The nanobody covers a patch of an N-acetyltransferase from Persicobacter where a helix lies beside the edge of a sheet. The helix presents aliphatic side chains and an arginine, while the neighbouring strands and loops carry a mixture of charged and aromatic groups.

Target sequence: MMEKRKIEQIHPVLCHRIRQQVMWPDQPLSFVQLDQDEEGIHHGYYTEDKLVGVLSWFFEDGKAQFRKFAVLPEFQSKGIGTELLTYGLDEMRRLSVKQVWCNARIEKSDFYTRFGLERTTERFQRKGKEYVIMRMNLT

Starting nanobody sequence: QVQLQESGGGLVQAGGSLRLSCAASGSISDDDIMGWYRQAPGKQREFVAISDGGNGKYAGSVKGRFTISRDNAKNTVYLQMNSLEPEDTAVYYCNVFNDLRNYWGQGTQVTVSA

A model of the two together, with the target as the first chain:
């Protein structure tokens, strides 16, 4: 009947559309595509059948990296990011992932500490933005 | 708003072929993603195929057997299903992803007998 909010696994082609709109609106879709997209797990947050947030997970050596965490601006600060990352972390625990990590934008890194991720000393710049690597052991 | 009408379902013997069609009306652009999902009894709806800018992407279980195609002039997407197996039995749903929203058809039944 009424579908208010849900999170589900989605095809990466849908992620590209929201990645572009939120992160790189002046770039072509190819700019937001990742080589590993076909091998990743991608989560979409829907409200009223509208895709309003995404997060992607990639796996190597028992670790999972999350990337391309984007929520539409008009839906930010409403807990959607928290729900989406919480859902994803629960899925990583179910899959017996040993460590999660991300390249966090410096100005947004405090958000991830609330989930138990810790900043490392490794920092870098990419496409005009500054990042810190953050990690959390699940086991 | 987008309205979708599927057709082409039916009963077929294993090894046979069917072609599904889905006509879309309403506010549709050539850049919208059109595709097919299916739901077998007692299971969740699952991804089958999508067409994005003429590029087809497929679920692993149907690769090499199913082909998606799109006629932008008619706003119609097709699913050619070859080498059908009993496990392909499901209601097949047309999907359009437009302006970050999913739109769904009512579904068409495909039944594959052994």
């Amino acid at each position: 009947m009424m579908e208010k909010r849900k999170i589900e696994q989605i095809h990466p082609v849908l992620c590209h559309r929201i990645r572009q709109q939120v992160m790189w609106p002046d770039q072509p879709l190819s700019f937001v595509q990742l080589d590993q997209d076909e091998e990743g797990i991608h989560h979409g947050y829907y409200t009223e059948d509208k895709l309003v947030g995404v997060l992607s997970w990639f796996f190597e050596d028992g670790k999972a990296q999350f990337r391309k965490f984007a929520v539409l601006p008009e839906f930010q600060s409403k807990g959607i990011g928290t729900e989406l990352l919480t859902y994803g972390l629960d899925e990583m625990r179910r899959l017996s992932v040993k460590q999660v990590w991300c390249n966090a934008r410096i100005e947004k890194s405090d958000f991830y500490t609330r989930f138990g991720l810790e900043r490392t000393t490794e920092r870098f710049q990419r496409k005009g933005k500054e990042y810190v690597i953050m990690r959390m052991n699940l086991t | 708003q987008v309205q979708l009408q599927e057709s082409g379902g039916g009963l077929v013997q294993a090894g046979g072929s069917l072609r599904l069609s889905c006509a879309a009306s309403g506010s549709i652009s050539d850049d919208d993603i059109m595709g097919w999902y299916r739901q077998a009894p007692g299971k969740q709806r699952e991804f089958v195929a999508i067409s994005d800018g003429g590029n087809g992407k497929y679920a692993g279980s149907v690769k090499g057997r199913f082909t998606i195609s799109r006629d932008n002039a008619k706003n119609t997407v097709y699913l050619q299903m070859n080498s059908l197996e009993p496990e392909d039995t499901a209601v097949y749903y047309c999907n359009v992803f437009n302006d970050l929203r999913n739109y769904w058809g009512q579904g068409t039944q495909v039944t594959v007998s052994a």

Residues are numbered sequentially along each chain, not by an antibody scheme. All structures and effects here come from computed assessments of the interface, with no experiment behind them. Each candidate carries mutations in the nanobody and is compared with the reference, the best design so far.

The first candidate combines Ile33 to Leu in CDR1 with Phe97 to Tyr, Asp99 to Asn and Arg101 to Gln in CDR3, and ranks far lower. In the reference, Ile33 rests on the target's Val13 and Arg17, and Phe97 on its Leu14, Arg17 and Leu51. A hydroxyl may be unwelcome in that largely nonpolar spot, but the candidate has no reliable pose to inspect.

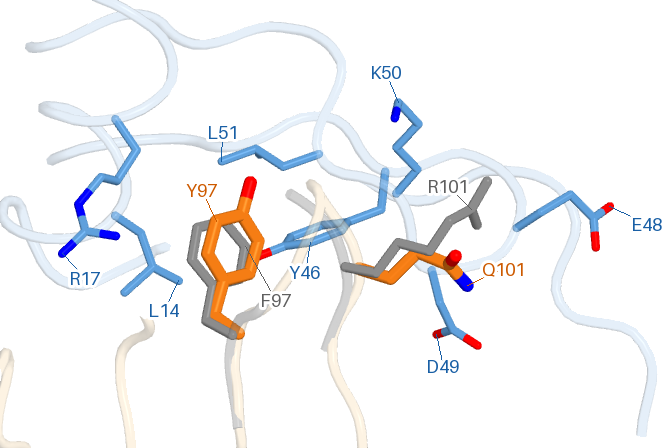
Phe97 to Tyr and Arg101 to Gln, laid onto the earlier pose near the target's Leu14, Arg17 and Lys50, with old side chains gray, new ones orange and target residues blue. Here and below, any dashes link polar atoms that lie close in one sampled model; a bond that most other predictions lack is treated as absent in the text.

With Arg101 to Trp and Asn102 to Lys, predicted affinity is much lower. Originally, Arg101 hydrogen-bonds to the backbone of the target's Glu48, and Asn102 to its Tyr46 and the backbone of its Asp49. The mutant cannot be placed with confidence, so what becomes of these bonds is unknown.

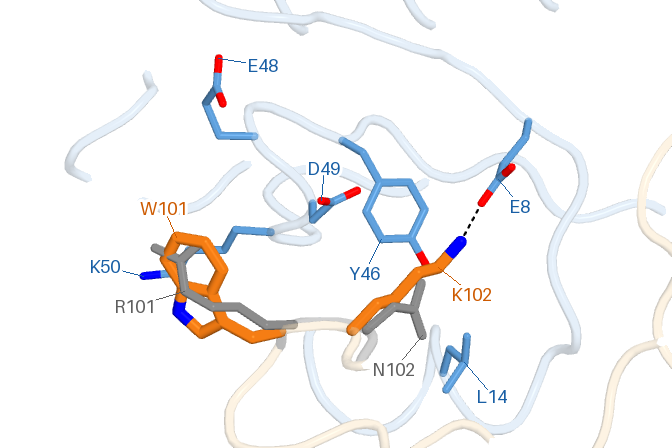
Arg101 to Trp and Asn102 to Lys beside the target's Tyr46, Glu48, Asp49 and Lys50.

Leu100 to Tyr with Asn102 to Tyr is predicted to bind far worse. Leu100 sits among the target's Arg17, Ile18 and Leu72, its backbone hydrogen-bonded to that of the target's Leu51. A ring might be too bulky there, though the pose is uncertain and either mutation could be responsible.

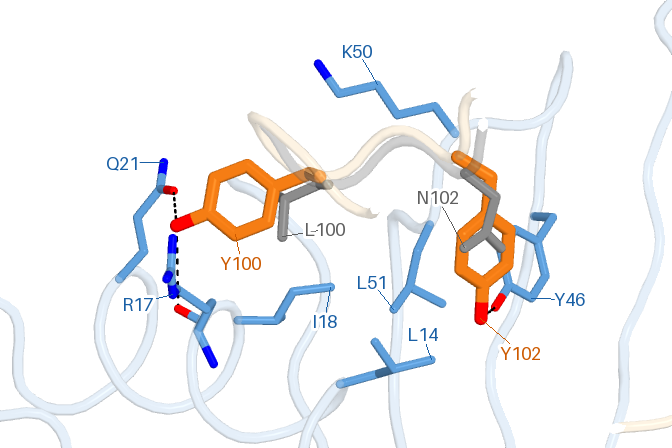
Leu100 to Tyr and Asn102 to Tyr with the target's Arg17, Ile18, Tyr46 and Leu51.

Asp52 to Glu, in CDR2, leaves predicted affinity essentially unchanged. The aspartate packs against the target's Val13 and forms a salt bridge with its Arg17, whereas the longer glutamate only grazes these and Leu29. The bridge therefore seems dispensable, at least while the negative charge remains.

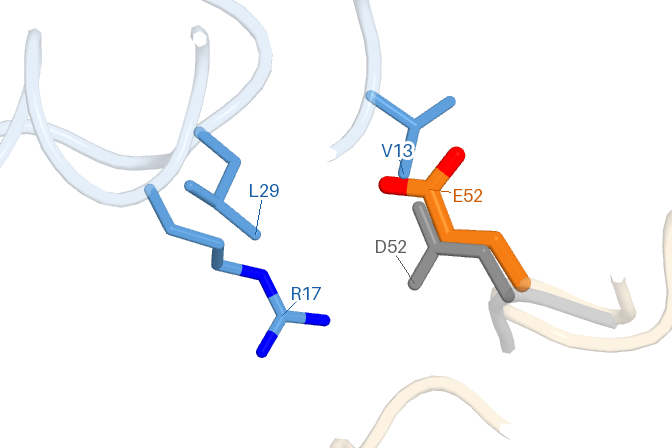
Asp52 to Glu near the target's Val13, Arg17 and Leu29.

For Asp31 to Glu in CDR1 plus Leu100 to Val, the predicted effect is strongly negative. No dependable pose emerges. Asp31 bonds to the target's Arg17 through its backbone, which glutamate could also do, so I suspect the valine, perhaps too short to fill the leucine's place.

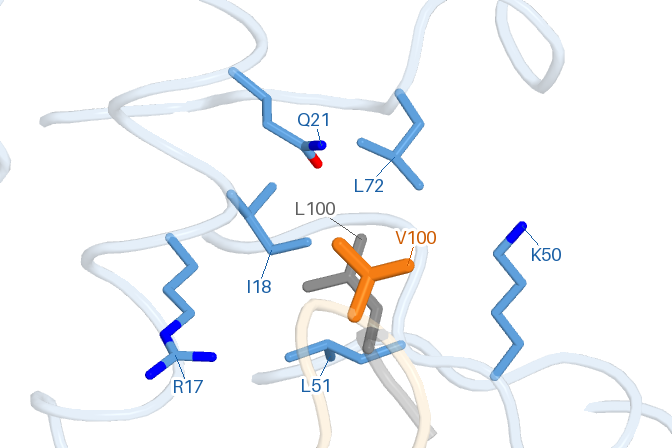
Leu100 to Val among the target's Arg17, Ile18, Leu51 and Leu72.

Asp31 to Tyr, Ile50 to Tyr, Lys57 to Ile and Leu100 to Glu together rank far lower. In the reference, Ile50 and Lys57 of CDR2 lean on the target's His11, and the lysine pairs with its Glu38. Putting a carboxylate against the target's Ile18 and Leu72 is plausibly costly, but without a credible pose that remains a guess.

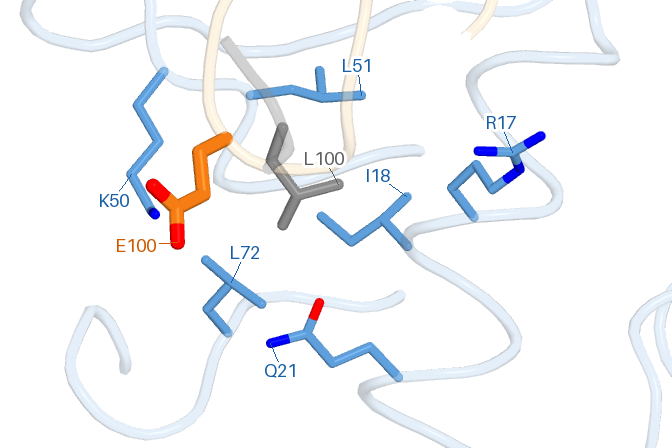
Leu100 to Glu, laid onto the earlier pose, near the target's Arg17, Ile18 and Leu72.

A candidate with Asp52 to Gln and Asp99 to Ser is predicted to bind worse. Gln52, like the glutamate before it, makes no salt bridge, and Ser99 gives up a faint contact with the target's Lys50. The nanobody's Leu100 also trades packing on the target's Arg17 for Lys50. Removing negative charge near these basic residues may explain the decline.

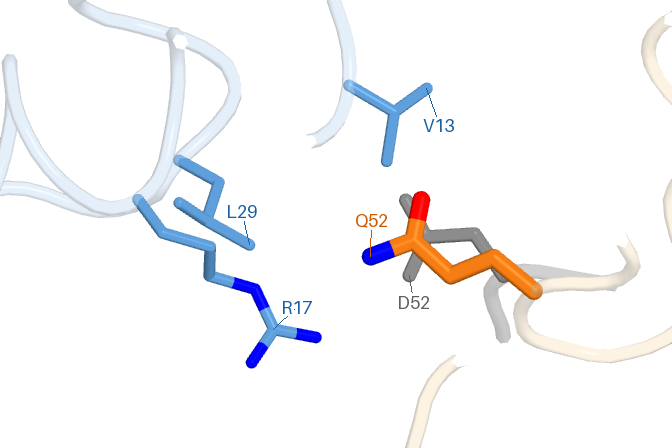
Asp52 to Gln beside the target's Val13, Arg17 and Leu29.

Gly53 to Leu in CDR2 with Arg101 to Val ranks higher and becomes the reference. Neither residue at 53 touches the target consistently. Val101 loses the hydrogen bond to the target's Glu48 but still packs on its Asp49 and Lys50, without holding a positive charge next to that lysine. Relief of repulsion is a reasonable reading, although the mutations are not separated.

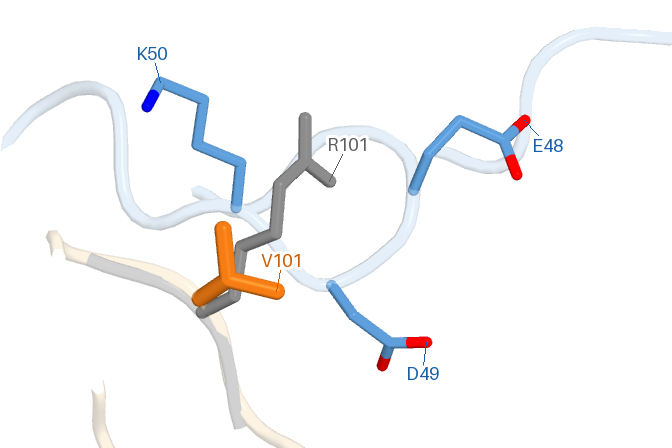
Arg101 to Val with the target's Glu48, Asp49 and Lys50.

Predicted affinity is far lower with Ile33 to Val, Ile50 to Trp, Asp52 to Leu and Lys57 to Arg. These positions cover the target's His11, Val13 and Arg17. Reshaping them all at once may spoil the fit, but the model finds no convincing placement that would show how.

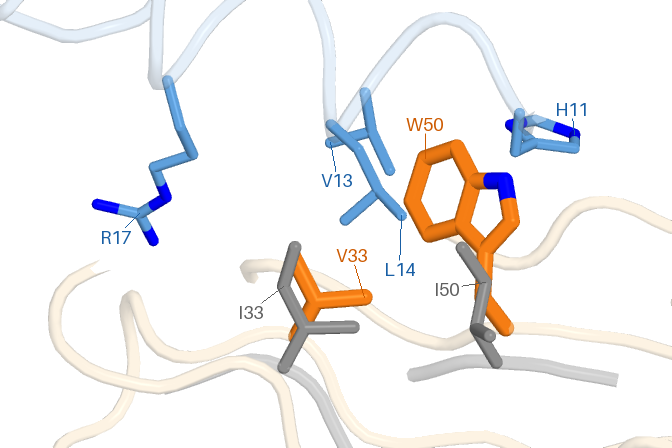
Ile50 to Trp and Ile33 to Val near the target's His11, Val13, Leu14 and Arg17.

On its own, Leu100 to Phe has a large negative predicted effect. The phenylalanine keeps the backbone bond to the target's Leu51 and the packing on its Arg17, Ile18 and Gln21, but meets Lys50 in place of Leu72. This site apparently needs leucine's branched shape, and hydrophobicity alone is not enough.

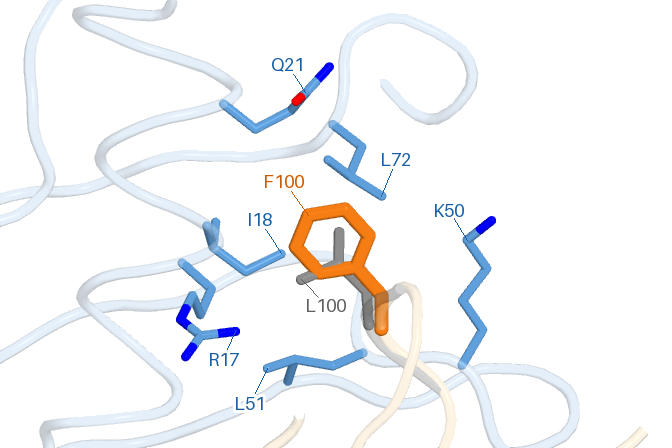
Leu100 to Phe among the target's Arg17, Ile18, Gln21, Lys50 and Leu72.

Asn102 to Arg is predicted to bind better, and is carried forward. The hydrogen bond to the target's Tyr46 gives way to packing on Tyr46 and Asp49, and the backbone bond to Asp49 survives. The arginine also forms salt bridges with the target's Glu8 and Asp49, so its reach and charge probably suit this acidic corner.

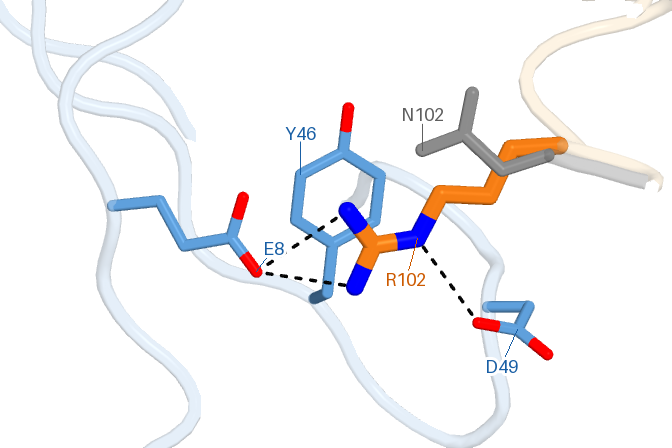
Asn102 to Arg beside the target's Glu8, Tyr46 and Asp49.

Phe97 to Ser ranks much lower. Where the ring lies against the target's Leu14, Arg17 and Leu51, serine only brushes Leu14 and Arg17. The nanobody's Asp52 also loses its salt bridge, and its Leu100 loses packing on the target's Arg17 and Gln21. The ring seems to organize the interface around it.

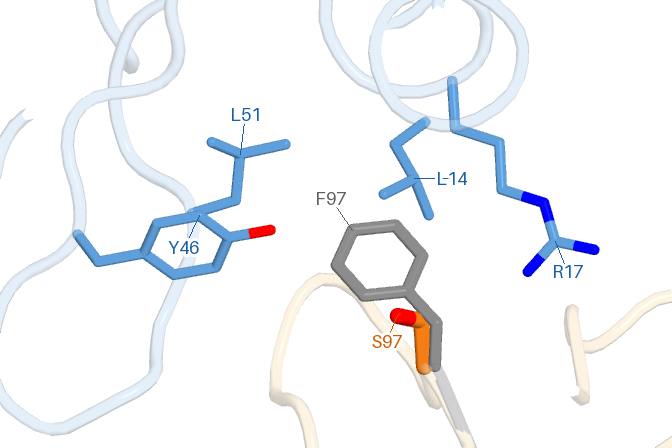
Phe97 to Ser with the target's Leu14, Arg17 and Leu51.

The predicted effect of Asp31 to Tyr, Gly56 to Ala, Lys57 to Tyr and Asp99 to Asn is positive, and all four enter the reference. Tyr31 keeps the backbone bond to the target's Arg17, packs on its Arg17 and Leu29, and hydrogen-bonds to its Gln20. Tyr57 forfeits the salt bridge to the target's Glu38 but covers both His11 and Val13, while the nanobody's Asp52 comes off Val13. Ala56 makes no lasting contact and Asn99 stays marginal. The added aromatic packing may help, but the credit cannot be divided.

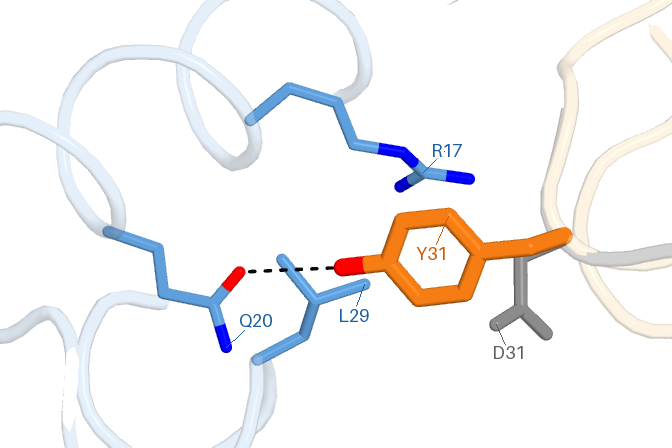
Asp31 to Tyr near the target's Arg17, Gln20 and Leu29.

Tyr31 to Asp, Leu53 to Gly, Val101 to Arg and Arg102 to Ser give a much lower predicted affinity. The first three restore starting residues, returning Arg101 to the side of the target's Lys50. Ser102 keeps only the backbone bond, with no salt bridges. Elsewhere, the nanobody's Asp52 loses its bridge and its Arg45 approaches the target's Lys6. Poorer charge matching probably contributes.

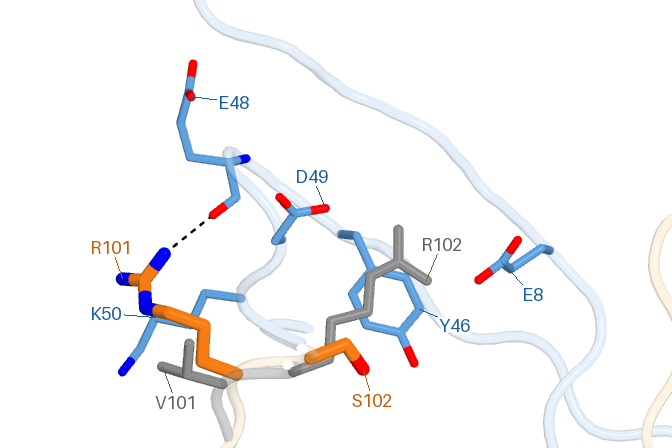
Arg102 to Ser and Val101 to Arg with the target's Glu8, Tyr46, Asp49 and Lys50.

The combination of Ile33 to Leu, Asn99 to Leu, Leu100 to Met and Arg102 to Ile is predicted to bind far worse. Contacts at 33 and 99 change little. Met100, like phenylalanine, meets the target's Lys50 instead of Leu72, and Ile102 packs on the target's Tyr46 and Asp49 but cannot form salt bridges. Either loss could account for the drop.

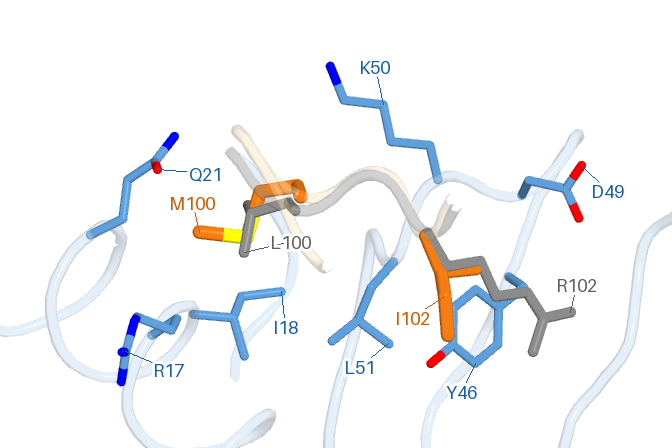
Leu100 to Met and Arg102 to Ile near the target's Ile18, Tyr46, Asp49 and Lys50.

Tyr31 to Ser ranks about level, and the reference keeps its tyrosine. Serine retains the backbone bond to the target's Arg17 but loses the ring's contacts with Arg17, Gln20 and Leu29. Those contacts apparently add little, so the earlier gain may owe more to the accompanying mutations, or to removing the aspartate.

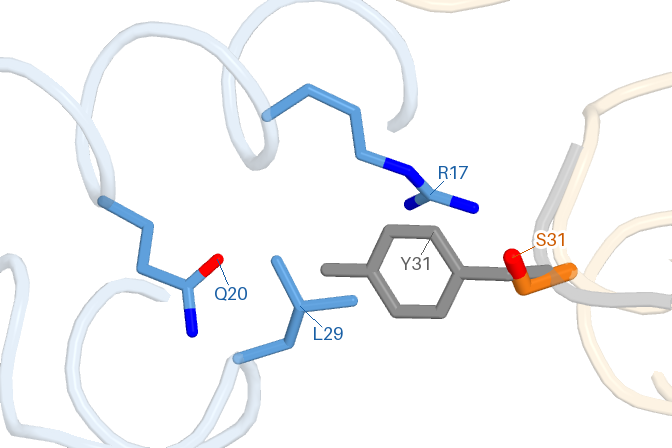
Tyr31 to Ser beside the target's Arg17, Gln20 and Leu29.

With Ile33 to Val, Asp52 to Asn, Phe97 to Asp and Arg102 to Tyr, the predicted effect is heavily negative. The pose is too uncertain to read. Still, the candidate puts a charge where the ring meets the target's Leu14 and Leu51, and removes the arginine that pairs with its Glu8 and Asp49, both plausible costs.

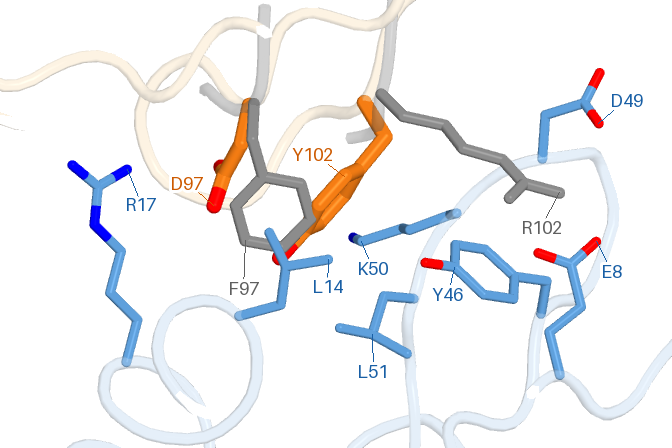
Arg102 to Tyr and Phe97 to Asp with the target's Glu8, Leu14, Arg17, Asp49 and Leu51.

The best design overall carries Asp31 to Tyr, Gly53 to Leu, Gly56 to Ala, Lys57 to Tyr, Asp99 to Asn, Arg101 to Val and Asn102 to Arg. It is predicted to bind far better than the starting nanobody, with a confidently modelled interface.

Final nanobody sequence: QVQLQESGGGLVQAGGSLRLSCAASGSISDYDIMGWYRQAPGKQREFVAISDLGNAYYAGSVKGRFTISRDNAKNTVYLQMNSLEPEDTAVYYCNVFNNLVRYWGQGTQVTVSA

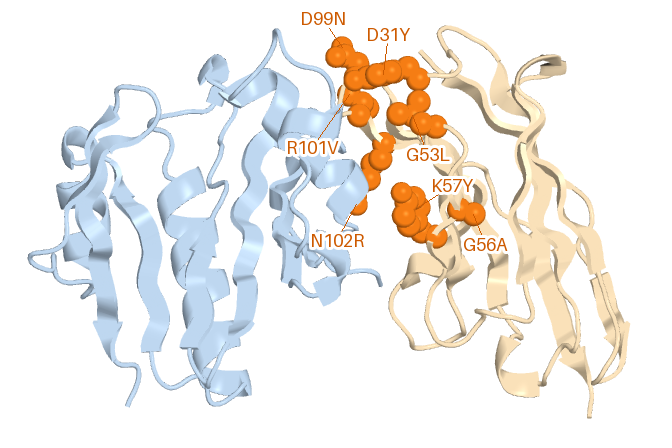
The whole final complex, with the target pale blue, the nanobody pale orange and side chains that differ from the start as orange spheres.

The predictions favor a binder anchored by CDR3. They want phenylalanine at 97 against the target's Leu14, Arg17 and Leu51, and leucine at 100 reaching its Ile18 and Leu72. Arginine at 102 suits the target's Glu8 and Asp49, while a small neutral residue at 101 appears to suit its Lys50. Backbone bonds from 100 and 102 to the target's Leu51 and Asp49 tie the loop down.

Around this anchor, the nanobody's Ile33, Phe47, Ile50 and Tyr57 cover the target's His11 and Val13, though none is tested alone. Position 52 accepts either acidic residue, and 31 takes serine about as well as tyrosine. The changes to avoid are shrinking the ring at 97, replacing the leucine at 100 and, more tentatively, dropping the positive charge at 102 or placing one at 101.